Student: A lone tryptophan sits at the binding site of this target, a bacterial GIY-YIG domain-containing protein. The binder is a nanobody, and numbering runs sequentially along each chain rather than by an antibody scheme.

Target: MKQFYYIYVLRSLKDEKNYTGYTKNLKLRFEQHTNGEVESTRNRRPLVLIYFEGCLNQQDAMHREKYLKTHYGIMYLKNRLKQWSNEGSNLI

Starting nanobody: QVQLVESGGGLVQPGRSLRLSCAASGYTVSTRAMAWYRQAPGKQRELVASIDTLGVPYYADSVKGRFTISRDNGKNTVYLQMNSLKPEDTAVYYCNVILSKYWGQGTQVTVSS

Here is the predicted structure of the unmutated complex.
């Protein structure tokens, strides 16, 4: 079975800022974040998984994670999720 | 047009259970994280539970171990099973598509002897 490496982005409902990481097991890692088992996000819960991508090489995934944390990577993600964000007004 | 319709609220004694339903139309509940919020009189609306597209649930500390969120994609419906209800759980419960403008109208849950 092919081993995918996932780069993922979480949105904190507490601070309205993103967190970017990588993992070999997306569901397990997201469970760890949700359960408060990841120190860097423990105090930022609840967290929402808003984006992920996968590839077959670990170094490519790690390089991509680093890119998505830069200014250009943040701009890329905003444009990539433009329609999702347009649906995201919380006005009631 | 998106609609979220909550049902299953009512008046119950402490220690009893209720099951809330949120039936969606015009929106597929599996495409985005779904949440239950609640608001008691004079208090701010608070997140109670959520379930994401991978099926991972989140619970507020005040309900953890007593409440269970679930999603039935075939019925396009999200549920909140509320066990061991306490007077502090009294509130209007709202269904929401997380990080969106889509909210239900709410269902009243009252827990009193």
């Amino acid at each position: 079975m092919k081993q995918f490496y996932y780069i993922y982005v979480l949105r904190s409902l507490k601070d309205e800022k993103n967190y970017t990481g990588y993992t070999k097991n997306l569901k397990l890692r997201f469970e760890q974040h949700t359960n408060g088992e990841v120190e860097s996000t423990r105090n930022r819960r609840p967290l929402v998984l808003i984006y992920f991508e996968g590839c077959l090489n670990q170094q490519d995934a790690m390089h991509r994670e680093k890119y998505l944390k830069t200014h250009y990577g943040i701009m890329y993600l905003k444009n990539r999720l433009k329609q999702w964000s347009n649906e995201g007004s919380n006005l009631i | 047009q998106v609609q979220l319709v909550e049902s299953g609220g009512g008046l119950v004694q402490p220690g009893r259970s209720l099951r809330l339903s949120c039936a969606a139309s015009g929106y597929t509940v599996s495409t985005r994280a779904m949440a239950w919020y609640r608001q008691a009189p004079g208090k701010q609306r608070e997140l109670v539970a959520s379930i994401d597209t991978l099926g991972v649930p989140y619970y507020a500390d005040s309900v953890k171990g007593r409440f269970t969120i679930s999603r039935d994609n075939g019925k396009n419906t999200v549920y909140l099973q509320m066990n061991s209800l306490k007077p502090e759980d009294t509130a209007v419960y709202y269904c929401n598509v997380i990080l969106s403008k889509y909210w239900g109208q709410g269902t009243q849950v009252t827990v009193s002897s």

Tutor: The structures and binding effects are all computed, not measured, and may be mistaken. Each round mutates the best nanobody so far, which we call the parent sequence.

Student: The first round puts histidine in place of Leu99 and glutamine in place of Ser100, in CDR3. Leu99 lies against the target's Arg11, Leu13, Val48 and Trp84, while Ser100 grazes target residues 87 to 90. In short, what is the expected effect?

Tutor: Binding is expected to diminish greatly, and no reliable pose emerges. Histidine is probably too polar for that largely hydrophobic patch, though the glutamine may contribute.

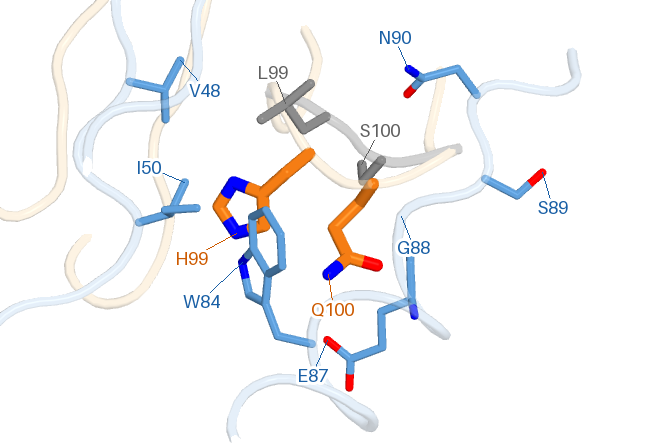
His99 and Gln100 (orange) are overlaid on the parent's pose, with the old side chains in gray and target residues including Val48 and Trp84 in blue. Dashes in these pictures mark polar contacts in a single prediction; the discussion ignores those that don't recur across predictions.

Student: Next come lysine in place of Ser100 and phenylalanine in place of Leu54, a CDR2 residue touching the target's Leu26 and Leu49. Does that sacrifice binding strength?

Tutor: Yes, much of the predicted strength goes, and the nanobody's placement becomes uncertain. The ring may be too bulky for the space leucine fills.

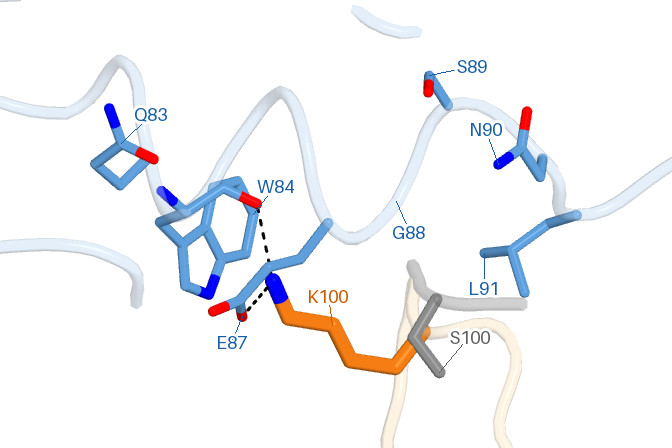
Lysine replaces Ser100 near the target's Glu87, Gly88 and Ser89.

Student: Suppose that phenylalanine at 54 comes instead with tyrosine in place of Ala33, which brushes the target's Val48 from CDR1. Where does this land relative to the parent sequence?

Tutor: Far below it in the predictions, again without a dependable pose. Suspicion falls on the shared Phe54, although it never appears alone.

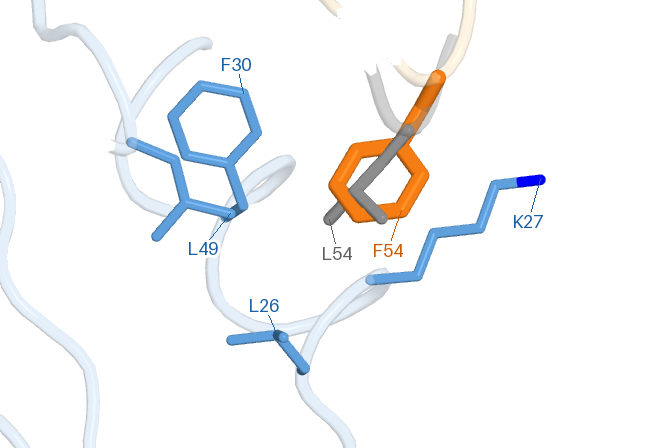
Phenylalanine replaces Leu54 beside the target's Leu26, Lys27, Phe30 and Leu49.

Student: The binder's Arg32 rests on the target's Trp84 and forms a salt bridge with its Glu87, while binder Tyr58 meets target Thr34 and Pro46. What affinity change is expected with glycine in place of Arg32 and phenylalanine in place of Tyr58?

Tutor: A predicted decrease. Gly32 makes no lasting contact, Phe58 lies against the target's Arg45 and Pro46, and contacts shift elsewhere too. Losing either the arginine or the tyrosine's hydroxyl could be the cost.

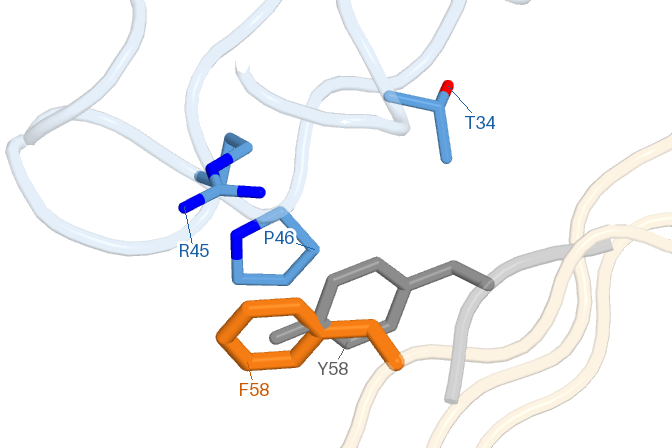
Phenylalanine replaces Tyr58 near the target's Thr34, Arg45 and Pro46.

Student: Now glycine in place of Arg32 is paired with alanine in place of Pro57, which only skims the target's Thr34. Is this a stronger binder?

Tutor: Yes, it is predicted to be stronger, and it becomes the parent sequence. Gly32 again has no steady partner and Ala57 still skims the threonine, so contacts don't explain the gain. The salt bridge appears dispensable, which points tentatively to Phe58 in the previous round.

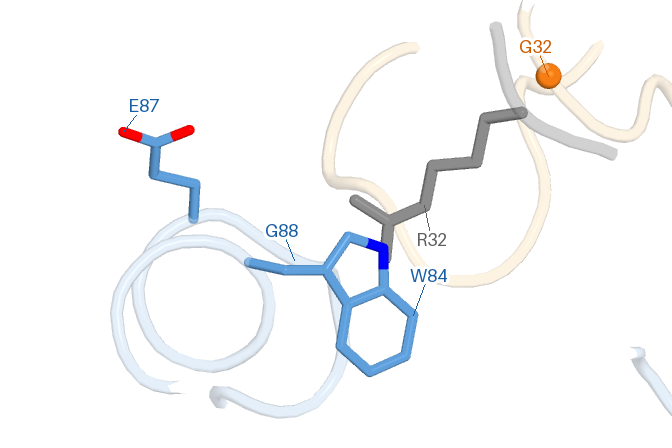
Glycine replaces Arg32 near the target's Trp84 and Glu87.

Student: What should I expect from asparagine in place of Asp52, which touches the target's Phe30, and methionine in place of Tyr58, which touches its Thr34 and Pro46?

Tutor: Much weaker modelled binding, with no trustworthy pose. Aromatic rings stack well on proline, and flexible methionine may be a poor substitute. The lost charge at 52 could also matter.

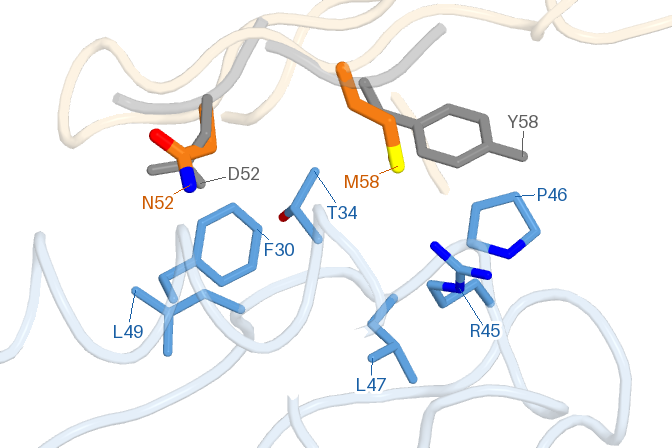
Asn52 and Met58 replace aspartate and tyrosine near the target's Phe30, Thr34 and Pro46.

Student: The binder's Leu54 now touches target Leu26, Lys27 and Leu49, with a backbone hydrogen bond to that lysine, and Leu99 keeps its patch. Does tryptophan in place of Leu54, with aspartate in place of Leu99, sacrifice strength?

Tutor: Yes, the predicted loss is large, and no clear pose remains. Tryptophan may crowd its neighbors, and burying a carboxylate among hydrophobic side chains is usually costly.

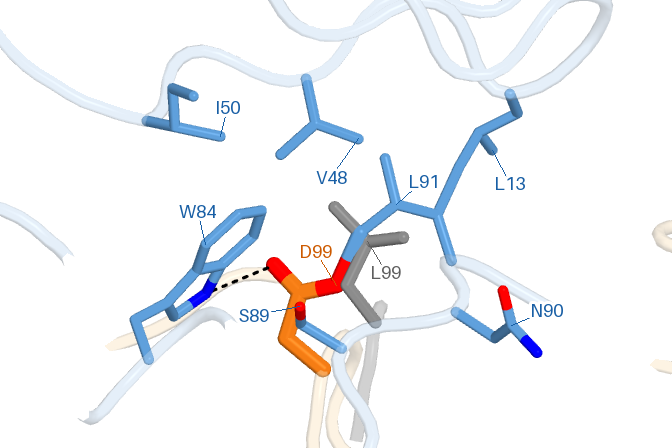
Aspartate replaces Leu99 near the target's Leu13, Val48 and Trp84.

Student: The binder's Ala33 now has no steady contact, and its Ala57 just reaches target Thr34. Where do proline in place of Ala33 and isoleucine in place of Ala57 land?

Tutor: Above the parent sequence in predicted binding, so both carry forward. Pro33 settles against the target's Val48, Ile57 remains peripheral, and the binder's Val56 leaves target Lys27. Proline may add nonpolar contact and stiffen CDR1, but this round cannot divide the credit.

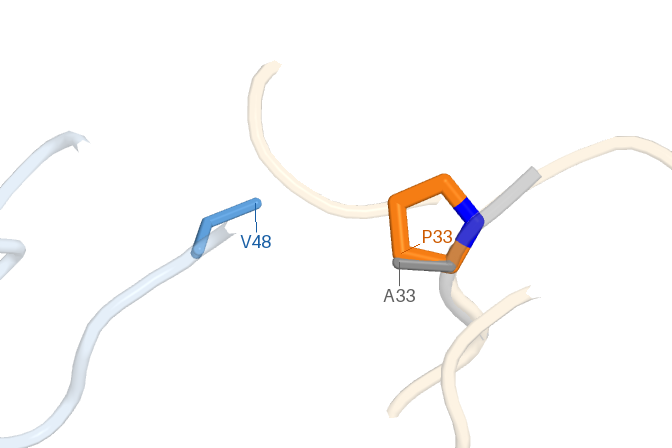
Proline replaces Ala33 beside the target's Val48.

Student: What affinity change is expected from serine in place of Gly55, which has no regular partner, and phenylalanine in place of Ile57, at the edge of target Thr34?

Tutor: A computed decrease. Ser55 brushes the target's Lys27, which the binder's Val56 regains, and Phe57 hardly touches the threonine. These contacts don't account for it, but the CDR2 turn may prefer glycine's backbone freedom.

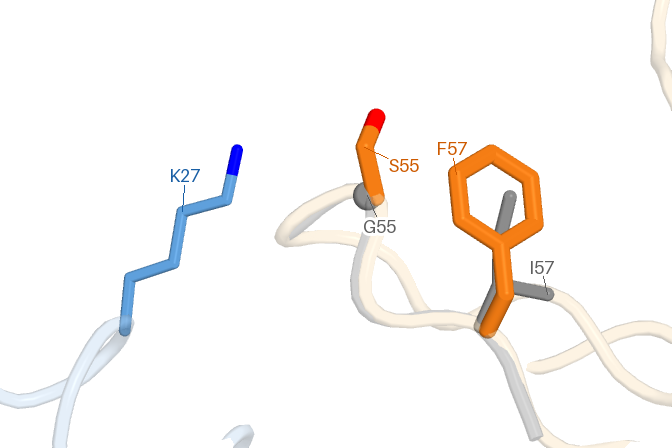
Ser55 and Phe57 replace glycine and isoleucine, shown with the target's Lys27.

Student: The binder's Ile98 sits against target Leu13 and Val48, and its Ser100 grazes target Gly88 and Ser89. Do alanine in place of Ile98 and threonine in place of Ser100 make a stronger binder?

Tutor: No, it is predicted to be far weaker. Ala98 loses both contacts and Thr100 touches only lightly, although the binder's Lys101 gains a backbone hydrogen bond with target Glu87. Alanine is probably too short to cover the hydrophobic pair.

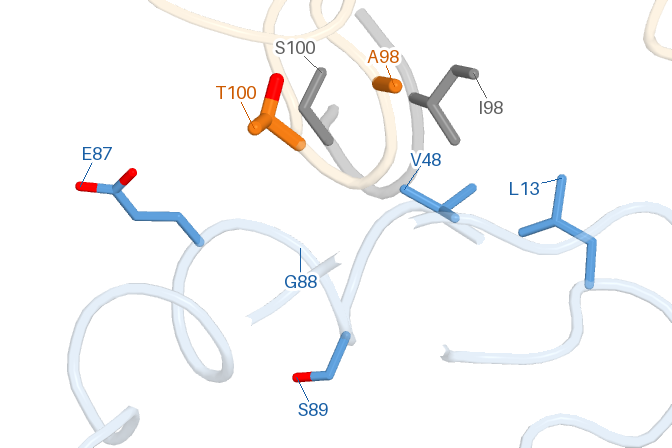
Ala98 and Thr100 replace isoleucine and serine near the target's Leu13, Val48 and Glu87.

Student: Take serine in place of Leu99, on the patch by target Trp84, and tyrosine in place of Lys101, which skims target Glu87 and Gly88. What is the expected effect?

Tutor: Binding is expected to fall sharply, with no convincing pose. Each polar replacement for Leu99 has fared this way, suggesting that the patch needs hydrophobic bulk, though each has come with another mutation.

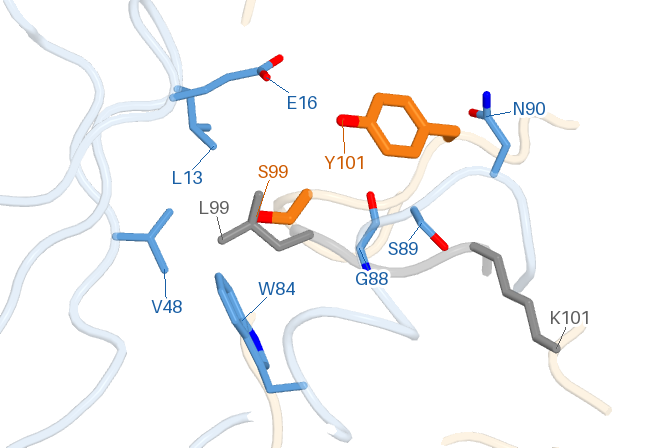
Ser99 and Tyr101 replace leucine and lysine near the target's Leu13, Trp84 and Ser89.

Student: The binder's Val56 nestles against Phe30, Glu31 and Thr34 on a target helix, which its Ile57 scarcely reaches. Do tyrosine in place of Val56 and glutamine in place of Ile57 sacrifice strength?

Tutor: Yes, a great deal in the prediction, and the pose is unresolved. A compact valine probably fits against the helix where a long aromatic side chain cannot.

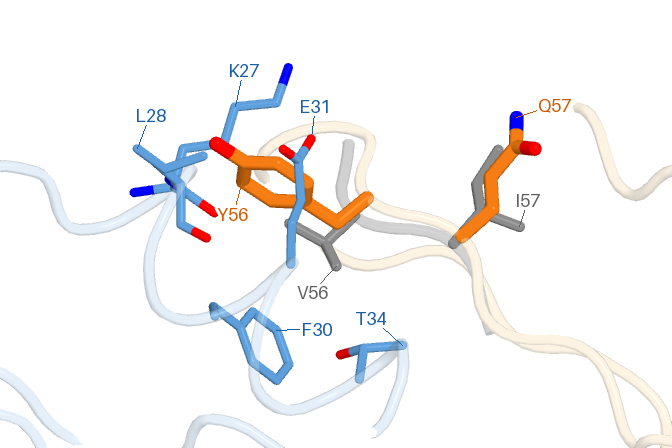
Tyr56 and Gln57 are overlaid on the parent's pose near the target's Phe30, Glu31 and Thr34.

Student: Where do glycine in place of Thr31 and proline in place of Thr53 land? Neither threonine keeps contact with the target.

Tutor: Above the parent sequence, as modelled, and both are kept. Neither new residue holds a contact either, so any explanation is indirect. They may favor loop shapes that present their neighbors well.

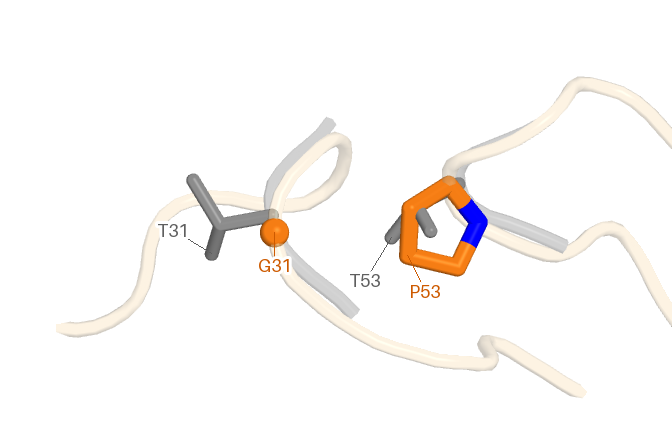
Glycine and proline replace the binder's Thr31 and Thr53, with no target residue close enough to draw.

Student: What affinity change is expected from glutamine in place of Leu54 and aspartate in place of Val56? The leucine covers target Leu26, Lys27 and Leu49, and the valine covers target Phe30, Glu31 and Thr34.

Tutor: A large predicted decrease, without a settled pose. Polar groups likely suit this nonpolar surface poorly, and the aspartate may repel the target's Glu31.

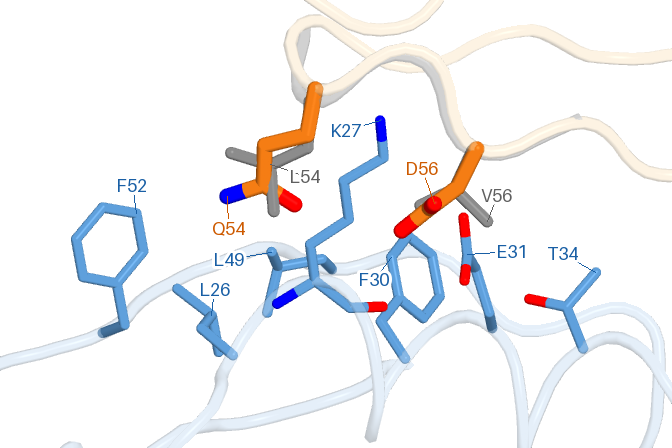
Gln54 and Asp56 are overlaid on the parent's pose near the target's Leu26, Phe30 and Glu31.

Student: The binder's Lys101 now lies against target Glu87, their backbones hydrogen bonded, and its Tyr58 still meets target Thr34 and Pro46. Is binding stronger with lysine in place of Tyr58 and threonine in place of Lys101?

Tutor: No, it is computed to be much weaker, with the placement in doubt. Lysine at 58 removes the ring and may bring positive charge too near the target's Arg45.

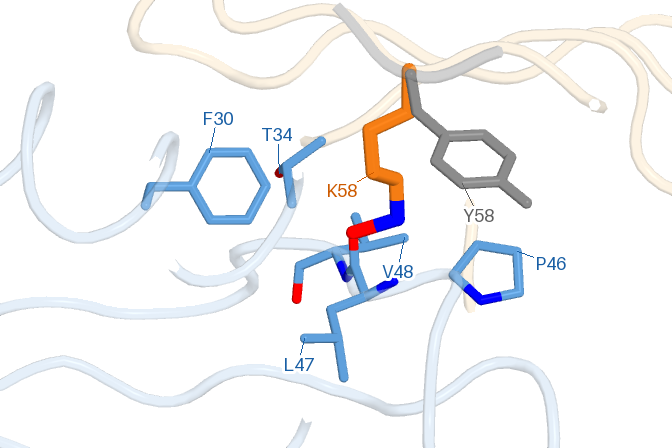
Lysine replaces Tyr58 near the target's Phe30, Thr34 and Pro46.

Student: What is expected of alanine in place of Pro33, which touches target Val48, and valine in place of Pro53, which has no steady contact?

Tutor: Binding is expected to diminish. Neither new residue holds on to the target. That fits a useful contact from Pro33, though looser loops could also explain it.

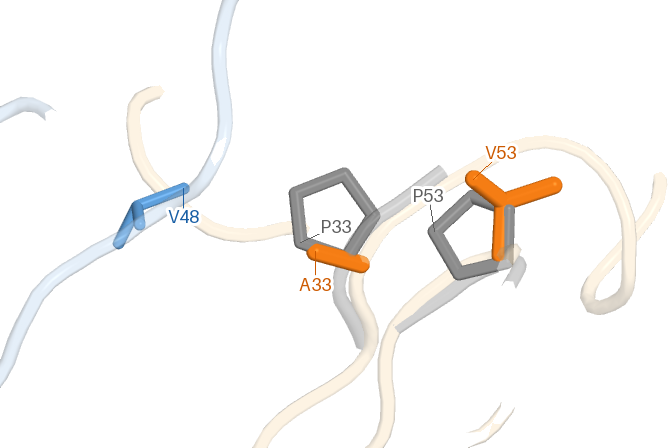
Alanine and valine replace Pro33 and Pro53, shown with the target's Val48.

Student: Do tyrosine in place of Lys101 and phenylalanine in place of Tyr102 sacrifice strength? The lysine holds the target's Glu87, which Tyr102 only brushes.

Tutor: Yes, predicted strength drops. Tyr101 meets the target's Ser89, and Phe102 its Leu91 and Ile92. However, binder Leu99 loses target Arg11 and Val48, and binder Leu47 loses target Pro46. The new contacts on the target's tail seem to come at the expense of more valuable ones.

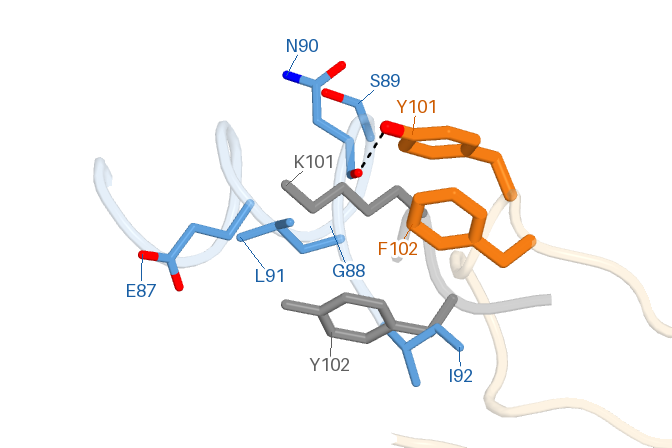
Tyr101 and Phe102 replace lysine and tyrosine near the target's Glu87, Ser89, Leu91 and Ile92.

Student: Which design comes out best overall?

Tutor: The one carrying Gly31, Gly32, Pro33, Pro53 and Ile57. Its predicted binding is far better than the starting nanobody's, and its interface is modelled with confidence.

Final nanobody: QVQLVESGGGLVQPGRSLRLSCAASGYTVSGGPMAWYRQAPGKQRELVASIDPLGVIYYADSVKGRFTISRDNGKNTVYLQMNSLKPEDTAVYYCNVILSKYWGQGTQVTVSS

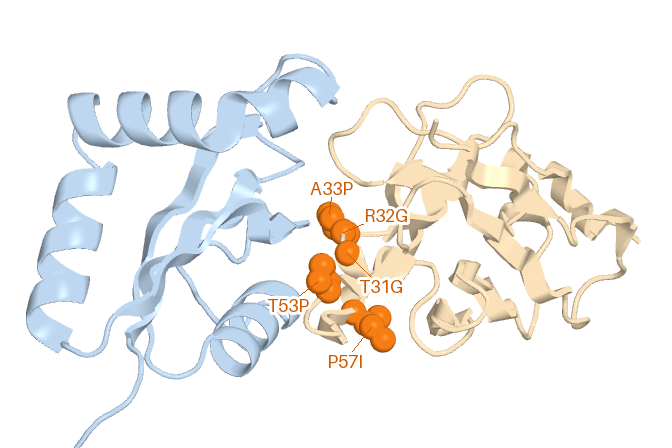
The final complex shows the target in pale blue and the nanobody in pale orange, with side chains that differ from the start as orange spheres.

Student: So what does this target want from a binder?

Tutor: The predictions favor medium-sized aliphatic side chains on two patches. The binder's Leu54 and Val56 cover the target helix around Phe30, while its Ile98 and Leu99 cover target Leu13 and Val48, with the leucine reaching Trp84. They also favor keeping the binder's Tyr58 against target Pro46, its Asp52 by target Phe30, and its Lys101 backbone paired with target Glu87.

The predicted gains come around those anchors, from pairs of mutations that include glycine or proline in CDR1 and CDR2. The predictions disfavor polar or shortened side chains at the aliphatic anchors, big rings at 54 or 56, and peripheral contacts that displace central ones. Because the mutations all come in pairs, each single-position preference remains an inference.